# Tuning a minibinder against a Fasciola Kunitz domain

The target, from a BPTI/Kunitz inhibitor domain-containing protein of Fasciola: MVFPSDTKITSSVWSFHFEGIHKVIRPQKCYAILDSGKGEQVITSYGFIPGDNLCKKFTYKGLGGNGNRFASVEECERVCLV

The starting design, a 74-residue minibinder: SPNKEAMAKLPREGRRVFFRDVYNAMIKQARKAGFKISSAVRRVVYNELRDLIINEYGFTEEEFEEFYKEVEAQ

Folding the sequences together gives this model.
């Protein structure tokens, strides 16, 4: 049975709830593209694919890129797979 | 704002899944608080989600409506 009325879910109450929402979902960096960056290095890396809900191996070139890059599949899964 | 800047760098598919994750989390929190997902609760979720997604994360109104239609259909 739901005891709270619609007034208990007013914007002020739900604003507090919903401001906490982004802290219970995967970090924002997990939504970035897999970015190989620039350079001439061949560094095996892993990144999260949001649409497939999985971590995928890719080659990082050593310069630039973004935070959706991990040294192992285990670390990628720990951070992004929820 | 850092949230708007971070979202602007994401591909469209990343923004879509981010939107879906936030929506699902809001619905989950409403259920955990004891609310049934009635039309009144759906309206509150819509309004609060719209405010958060547009004002805090910088989605356009057109993106919001497109992604909301998608999560409502799931």
């Amino acid at each position: 049975m739901v005891f709270p009325s619609d007034t208990k879910i007013t914007s002020s109450v739900w604003s507090f709830h919903f401001e906490g929402i982004h802290k219970v979902i995967r970090p924002q960096k997990c939504y970035a593209i897999l970015d190989s960056g620039k350079g001439e290095q061949v560094i095996t890396s892993y990144g999260f694919i949001p649409g497939d809900n999985l971590c995928k191996k890719f080659t990082y070139k050593g310069l630039g890129g973004n935070g959706n890059r991990f040294a192992s599949v285990e670390e990628c899964e720990r951070v992004c797979l929820v | 704002s850092p949230n708007k800047e971070a979202m602007a760098k994401l591909p469209r598919e990343g923004r879509r899944v981010f939107f879906r994750d936030v929506y699902n989390a809001m619905i989950k929190q409403a259920r955990k608080a004891g609310f049934k997902i009635s039309s009144a609760v759906r309206r509150v979720v819509y309004n609060e989600l719209r405010d958060l997604i547009i004002n805090e994360y910088g989605f356009t109104e057109e993106e919001f409506e497109e992604f909301y239609k998608e999560v409502e259909a799931q």

The site combined hydrophobic target residues, including Trp14, Phe18, Ile21, Ile25 and Tyr31, with polar ones such as His22, Arg26 and Gln28. The binder met it mainly through its first helix, helped by a loop and a second helix.

All structures and outcomes here were computed rather than measured, and real binding may differ. Each mutant was built on the best design so far, and substitutions always refer to the binder.

## Mutant 1: Asp21→Arg/Met26→Phe

In the first helix, Asp21 formed a salt bridge with target Arg26 and a hydrogen bond to target Tyr31, while Met26 lay against target Phe18 and Ile21. The double substitution brought a large loss of predicted affinity. No reliable binding arrangement emerged. Arginine facing arginine could be repulsive, although the bulkier phenylalanine may have contributed.

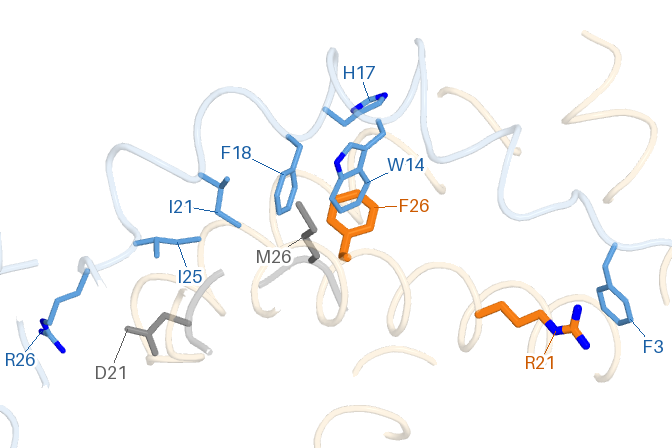
Asp21→Arg/Met26→Phe, with old side chains in gray, new ones in orange and target residues, including Phe18, Ile21 and Arg26, in blue. Each close-up shows one of several predicted models, with close polar atoms joined by dashes; the discussion ignores those that don't recur across predictions.

## Mutant 2: Gln29→Leu

Gln29, further along the first helix, rested on target Ile21. Once leucine was introduced, the modelled interaction weakened. Leu29 reached target Phe18 and Ile21, and binder Ala33 met target His17, but binder Asp21 lost touch with target Ile25. The local gain may have cost some fit elsewhere.

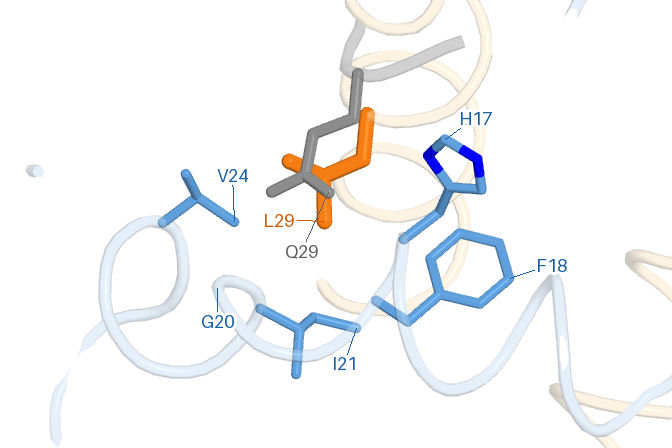
Gln29→Leu with target His17, Phe18 and Ile21.

## Mutant 3: Val22→Lys/Lys36→Ala

Val22 sat against target Ile21, whereas Lys36, in the loop, had no steady partner. Together, the substitutions seemed to diminish predicted affinity sharply. The binder could no longer be placed with confidence. Pushing a charge against a hydrophobic surface is a plausible cause, but neither change was tried alone.

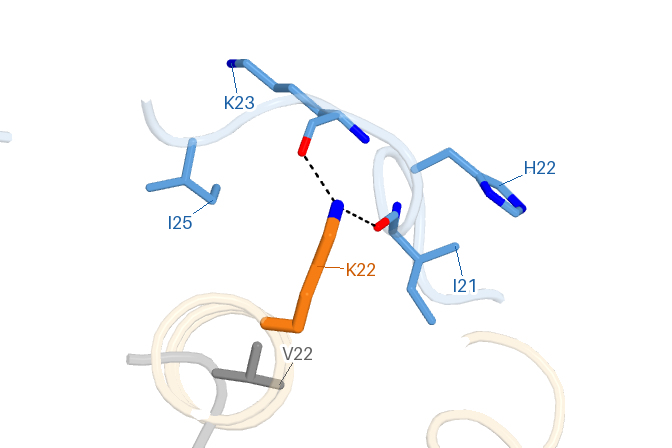
Val22→Lys with target Ile21, His22 and Ile25.

## Mutant 4: Gly14→Ala

Gly14, in the first helix, only grazed target Tyr31. Relative to the best design so far, alanine made a poorer predicted binder. Ala14 still just brushed that ring, while binder Val17 lost its contact with it, and binder Met26 and Gln29 both left target Ile21. The added methyl group may have nudged the helix.

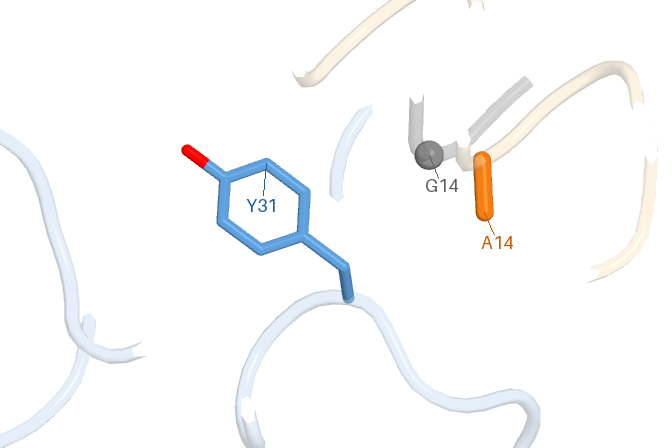
Gly14→Ala with target Tyr31.

## Mutant 5: Pro11→Thr/Gln29→Ala

Pro11, in the first helix, touched target Ala32 and Ile33, and Gln29 touched target Ile21. The prediction suggested this mutant might well bind as tightly as the starting design, which was retained. Both new residues made only faint contact. The binder shifted, its Met26 trading target Phe18 and Ile21 for Trp14 and Phe16, perhaps offsetting the losses.

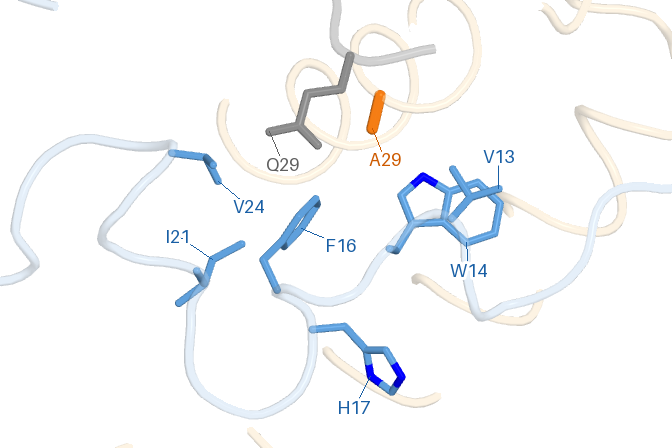
Gln29→Ala with target Val13, Trp14 and Ile21.

## Mutant 6: Phe35→Val/Lys36→Phe

In the loop, Phe35 leaned on target Ile9 and Trp14, while Lys36 had no lasting contact. With both substitutions in the sequence, computed affinity was lower. Val35 skimmed target Val2 and Pro4, and Phe36 found target Phe3, but contacts elsewhere with target Phe18 and Ile21 were lost. An aromatic ring one position along apparently could not replace the original.

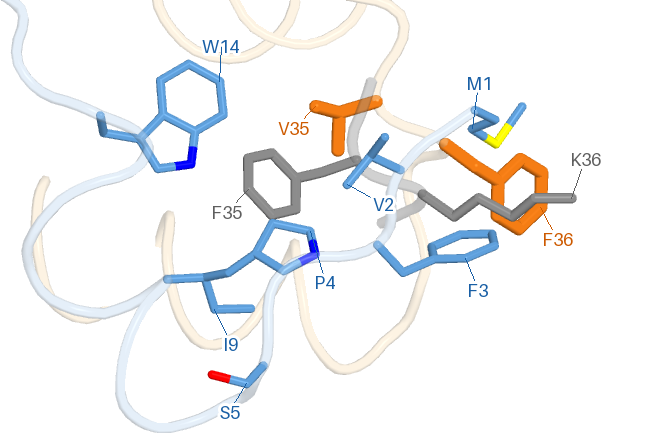
Phe35→Val/Lys36→Phe with target Phe3, Ile9 and Trp14.

## Mutant 7: Val17→Leu

Val17, in the first helix, contacted target Tyr31 and Pro50. Leucine gave a gain in predicted affinity and was carried forward. It kept both partners, and its longer side chain may have filled the space better. Binder Val22 also gained target Ile25 and binder Tyr57 gained target Gln28, although binder Asp21 and Gln29 lost some packing.

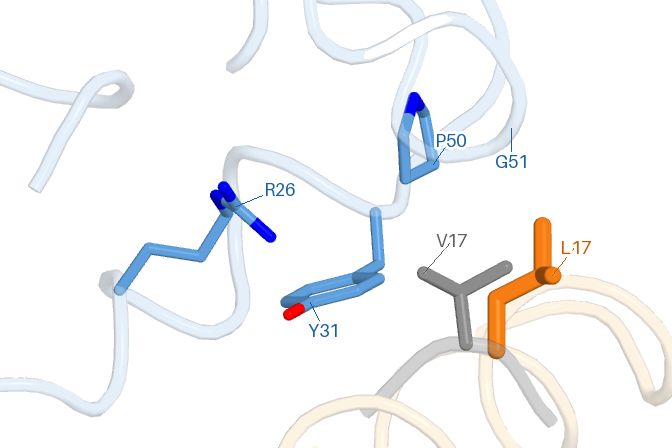
Val17→Leu with target Tyr31 and Pro50.

## Mutant 8: Asn3→Gly/Leu17→Lys

Asn3, near the binder's start, hydrogen-bonded to target Gln28, and Leu17 covered target Tyr31 and Pro50. Once both were replaced, the modelled interaction weakened drastically. No dependable pose remained. Lysine probably suited that hydrophobic patch poorly, and glycine removed a hydrogen-bonding side chain, so either could have been responsible.

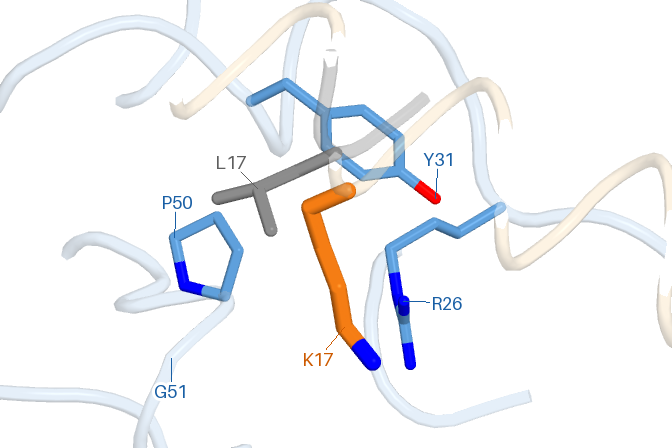
Leu17→Lys with target Arg26, Tyr31 and Pro50.

## Mutant 9: Pro11→Lys/Glu48→His

Pro11 now only brushed target Tyr31 and Ile33, while Glu48, in the second helix, lay against target Phe18. The pair seemed to enhance predicted affinity, and both joined Leu17 in the best design so far.

Lys11 grazed target Ile33, and His48 stayed on target Phe18. The binder's own Phe18 gained target Gln28, while its Met7 and Leu10 lost contacts. Histidine may suit an aromatic neighbour better than a carboxylate does, but the credit could not be divided.

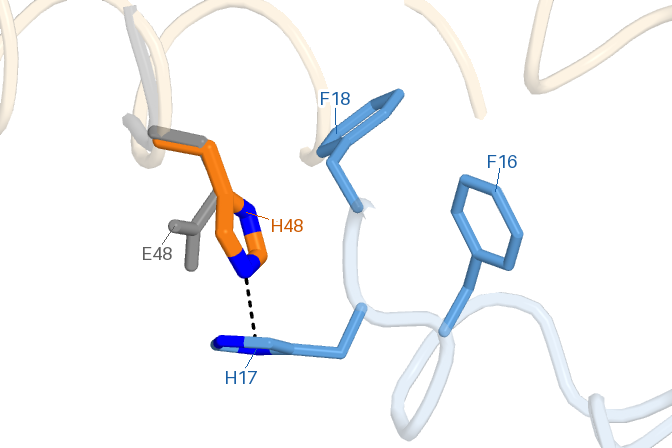
Glu48→His with target Phe16, His17 and Phe18, the old binder overlaid on the new pose.

## Mutant 10: Phe18→Tyr

Binder Phe18 nestled among target Ile25, Gln28 and Tyr31. Compared with the best design so far, tyrosine made a far poorer predicted binder. The ring kept those partners, but the hydrogen bond from binder Glu56 to target His22 disappeared. Burying a hydroxyl may have been costly, though the contacts hardly explained so large a drop.

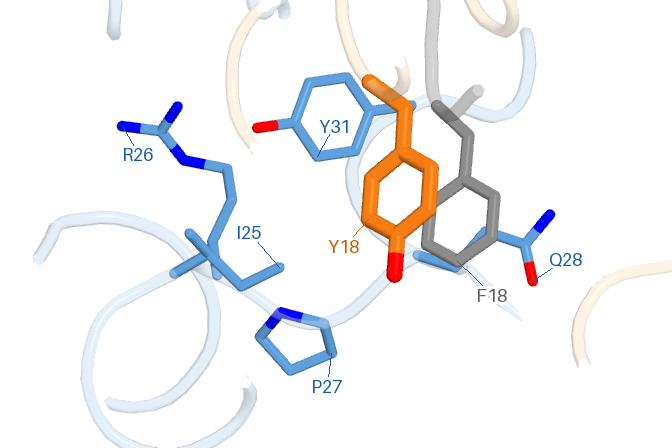
Phe18→Tyr with target Ile25, Gln28 and Tyr31.

## Mutant 11: Asn3→Glu/Gly14→Ala

By now Asn3 had no steady partner, and Gly14 still skimmed target Tyr31. This mutant was expected to bind about as tightly as the best design so far, and was not kept. Glu3 remained free, while Ala14 settled against target Tyr31. Alanine's milder showing this time could reflect either Glu3 or the changed background.

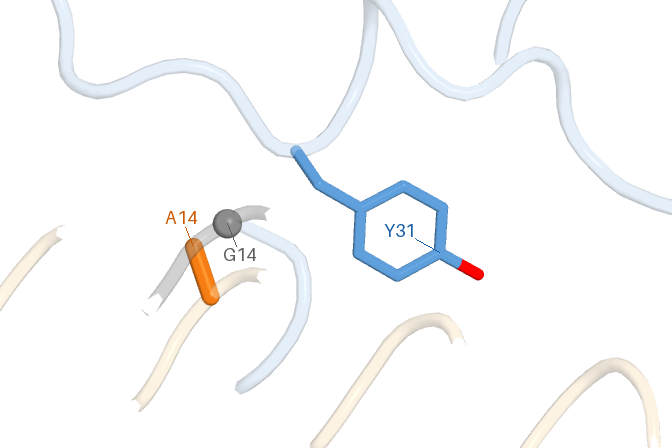
Gly14→Ala beside target Tyr31.

## Mutant 12: Leu52→Asn

Leu52, in the second helix, lightly touched target Ile21 and His22. With asparagine in the sequence, computed affinity was much lower. Asn52 made no lasting contact, the binder shifted, and its Glu56 lost the hydrogen bond to target His22. Leucine favors helices more than asparagine does, so it may have supported the binder's shape.

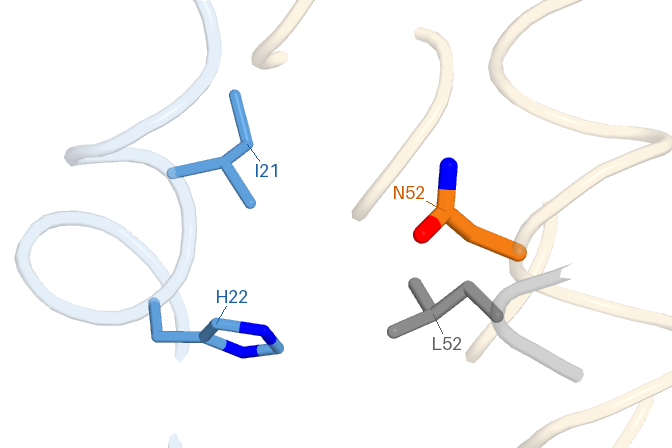
Leu52→Asn with target Ile21 and His22.

## Mutant 13: Leu17→Phe/Gln29→Phe

Leu17 sat on target Tyr31 and Pro50, while Gln29 now touched target Phe18 and hydrogen-bonded to the backbone of target Glu19. The two phenylalanines produced a large loss in predicted affinity. Yet contacts spread: Phe17 added target Gly51, and Phe29 met target His17, Phe18, Gly20, Ile21 and Val24. Either ring may have crowded the interface, and the glutamine's hydrogen bond was gone.

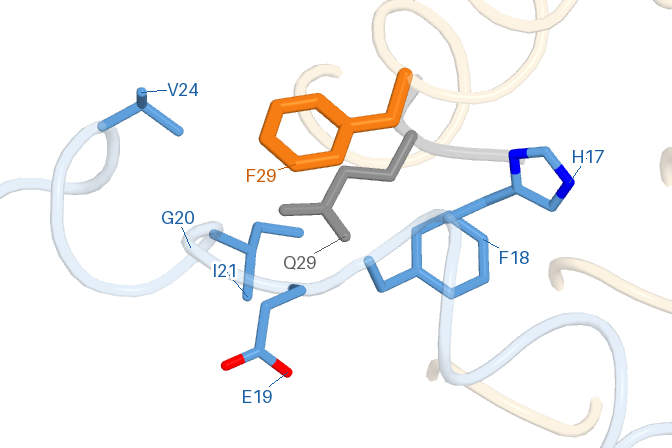
Gln29→Phe with target His17, Phe18, Glu19 and Ile21.

## Mutant 14: Phe18→Met

Binder Phe18 lay against target Ile25, Gln28 and Tyr31. Taken alone, methionine left the modelled interaction essentially unaltered, and phenylalanine stayed. Met18 held target Gln28 and Tyr31, while binder Tyr57 took over target Ile25 and added a backbone hydrogen bond to target Gln28. Given the tyrosine result, nonpolar character seemed more important here than a ring.

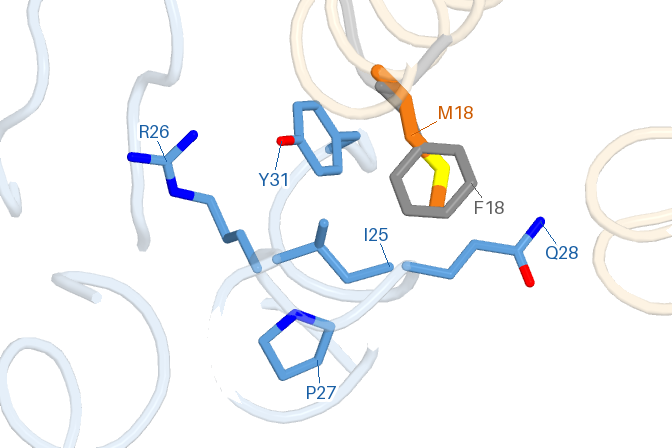
Phe18→Met with target Ile25, Gln28 and Tyr31.

## Mutant 15: Asn3→Glu/Gln29→Leu

Asn3 lacked a steady contact, and Gln29 engaged target Phe18 and the target's Glu19 backbone. These substitutions appeared to enhance predicted affinity, and both were carried forward.

Glu3 found no partner, while Leu29 bridged target Phe18 and Ile21 as binder Met26 released the latter. Leu29 had made the same contacts in mutant 2 and fared worse, so contacts alone did not explain the reversal. The intervening substitutions or Glu3 may have made the difference.

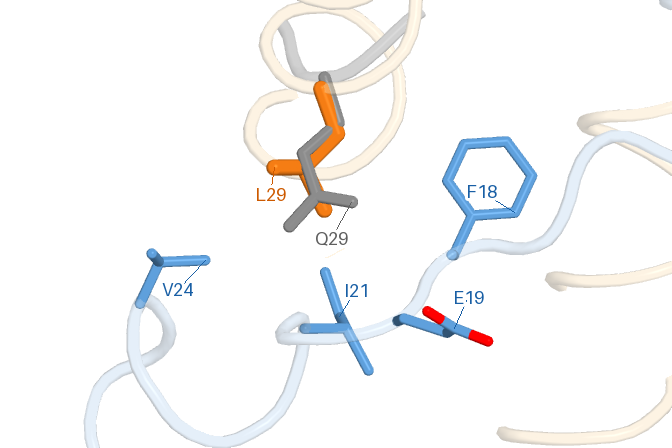
Gln29→Leu with target Phe18, Glu19 and Ile21.

## Mutant 16: Asp21→Tyr/Met26→Phe

Asp21 still held its salt bridge to target Arg26 and hydrogen bond to target Tyr31, and Met26 touched target Phe18. Against the best design so far, this was a far poorer predicted binder. It had no convincing placement on the target. Losing the charge pair, adding bulk at either position, or both could account for that.

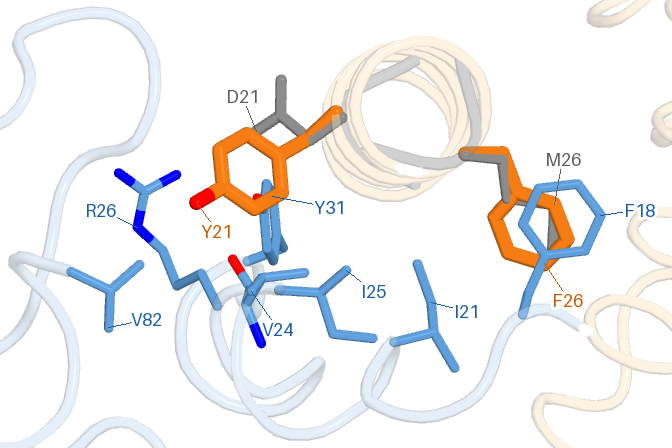
Asp21→Tyr/Met26→Phe overlaid on the earlier design's pose, with target Phe18, Arg26 and Tyr31.

## Mutant 17: Met7→Gln/Asp21→Trp

Met7, early in the first helix, rested on target Ile33, while Asp21 linked target Arg26 and Tyr31. The mutant was predicted to bind far less tightly than the best design so far. Again, no trustworthy pose emerged. Every mutant lacking Asp21 ended this way, suggesting that the small acidic side chain mattered, although it was never changed alone.

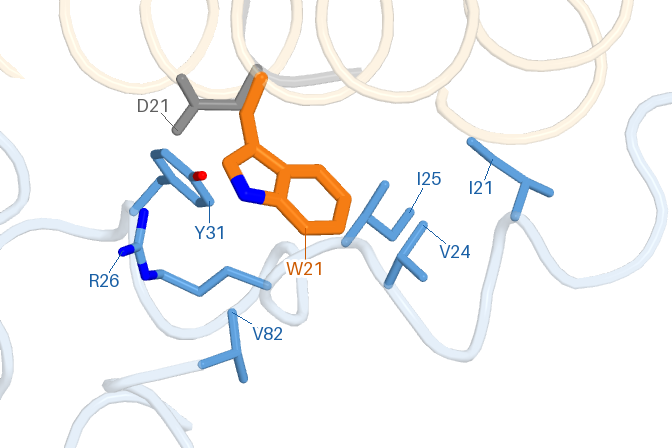
Asp21→Trp overlaid on the earlier design's pose, with target Ile25, Arg26 and Tyr31.

## What this target wants from a binder

The best design overall was mutant 15, carrying Asn3→Glu/Pro11→Lys/Val17→Leu/Gln29→Leu/Glu48→His. It was predicted to bind far better than the starting design, with a confidently modelled interface.

Its sequence: SPEKEAMAKLKREGRRLFFRDVYNAMIKLARKAGFKISSAVRRVVYNHLRDLIINEYGFTEEEFEEFYKEVEAQ

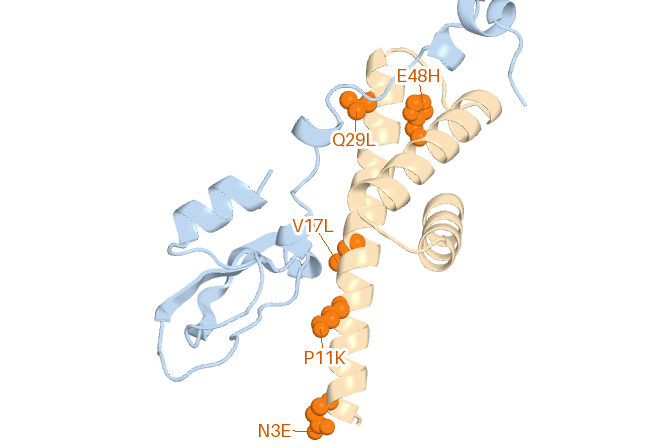
The final complex, with the target in pale blue, the binder in pale orange and side chains that differ from the start as orange spheres.

The predictions favored a nonpolar helix face surrounding one acidic anchor, binder Asp21, paired with target Arg26 and Tyr31. Beside that tyrosine, they preferred leucine at binder position 17, the only gain traced to a single substitution, and phenylalanine or methionine at 18. Binder Val22 covered target Ile25.

Around target Phe18, the favored design placed Met26, Leu29, Val45 and His48, although Leu29 and His48 each arrived with a second substitution. Binder Phe35 covered target Ser12, Val13 and Phe16, and binder Glu56 and Tyr57 hydrogen-bonded to target His22.

The predictions argued against tyrosine at binder position 18 and asparagine at 52. Less directly, through paired substitutions, they disfavored replacing Asp21 or Phe35, putting lysine at 17 or 22, and putting phenylalanine at 17, 26 or 29. Overall, they favored side chains that fitted their surroundings over those that simply touched more of the target.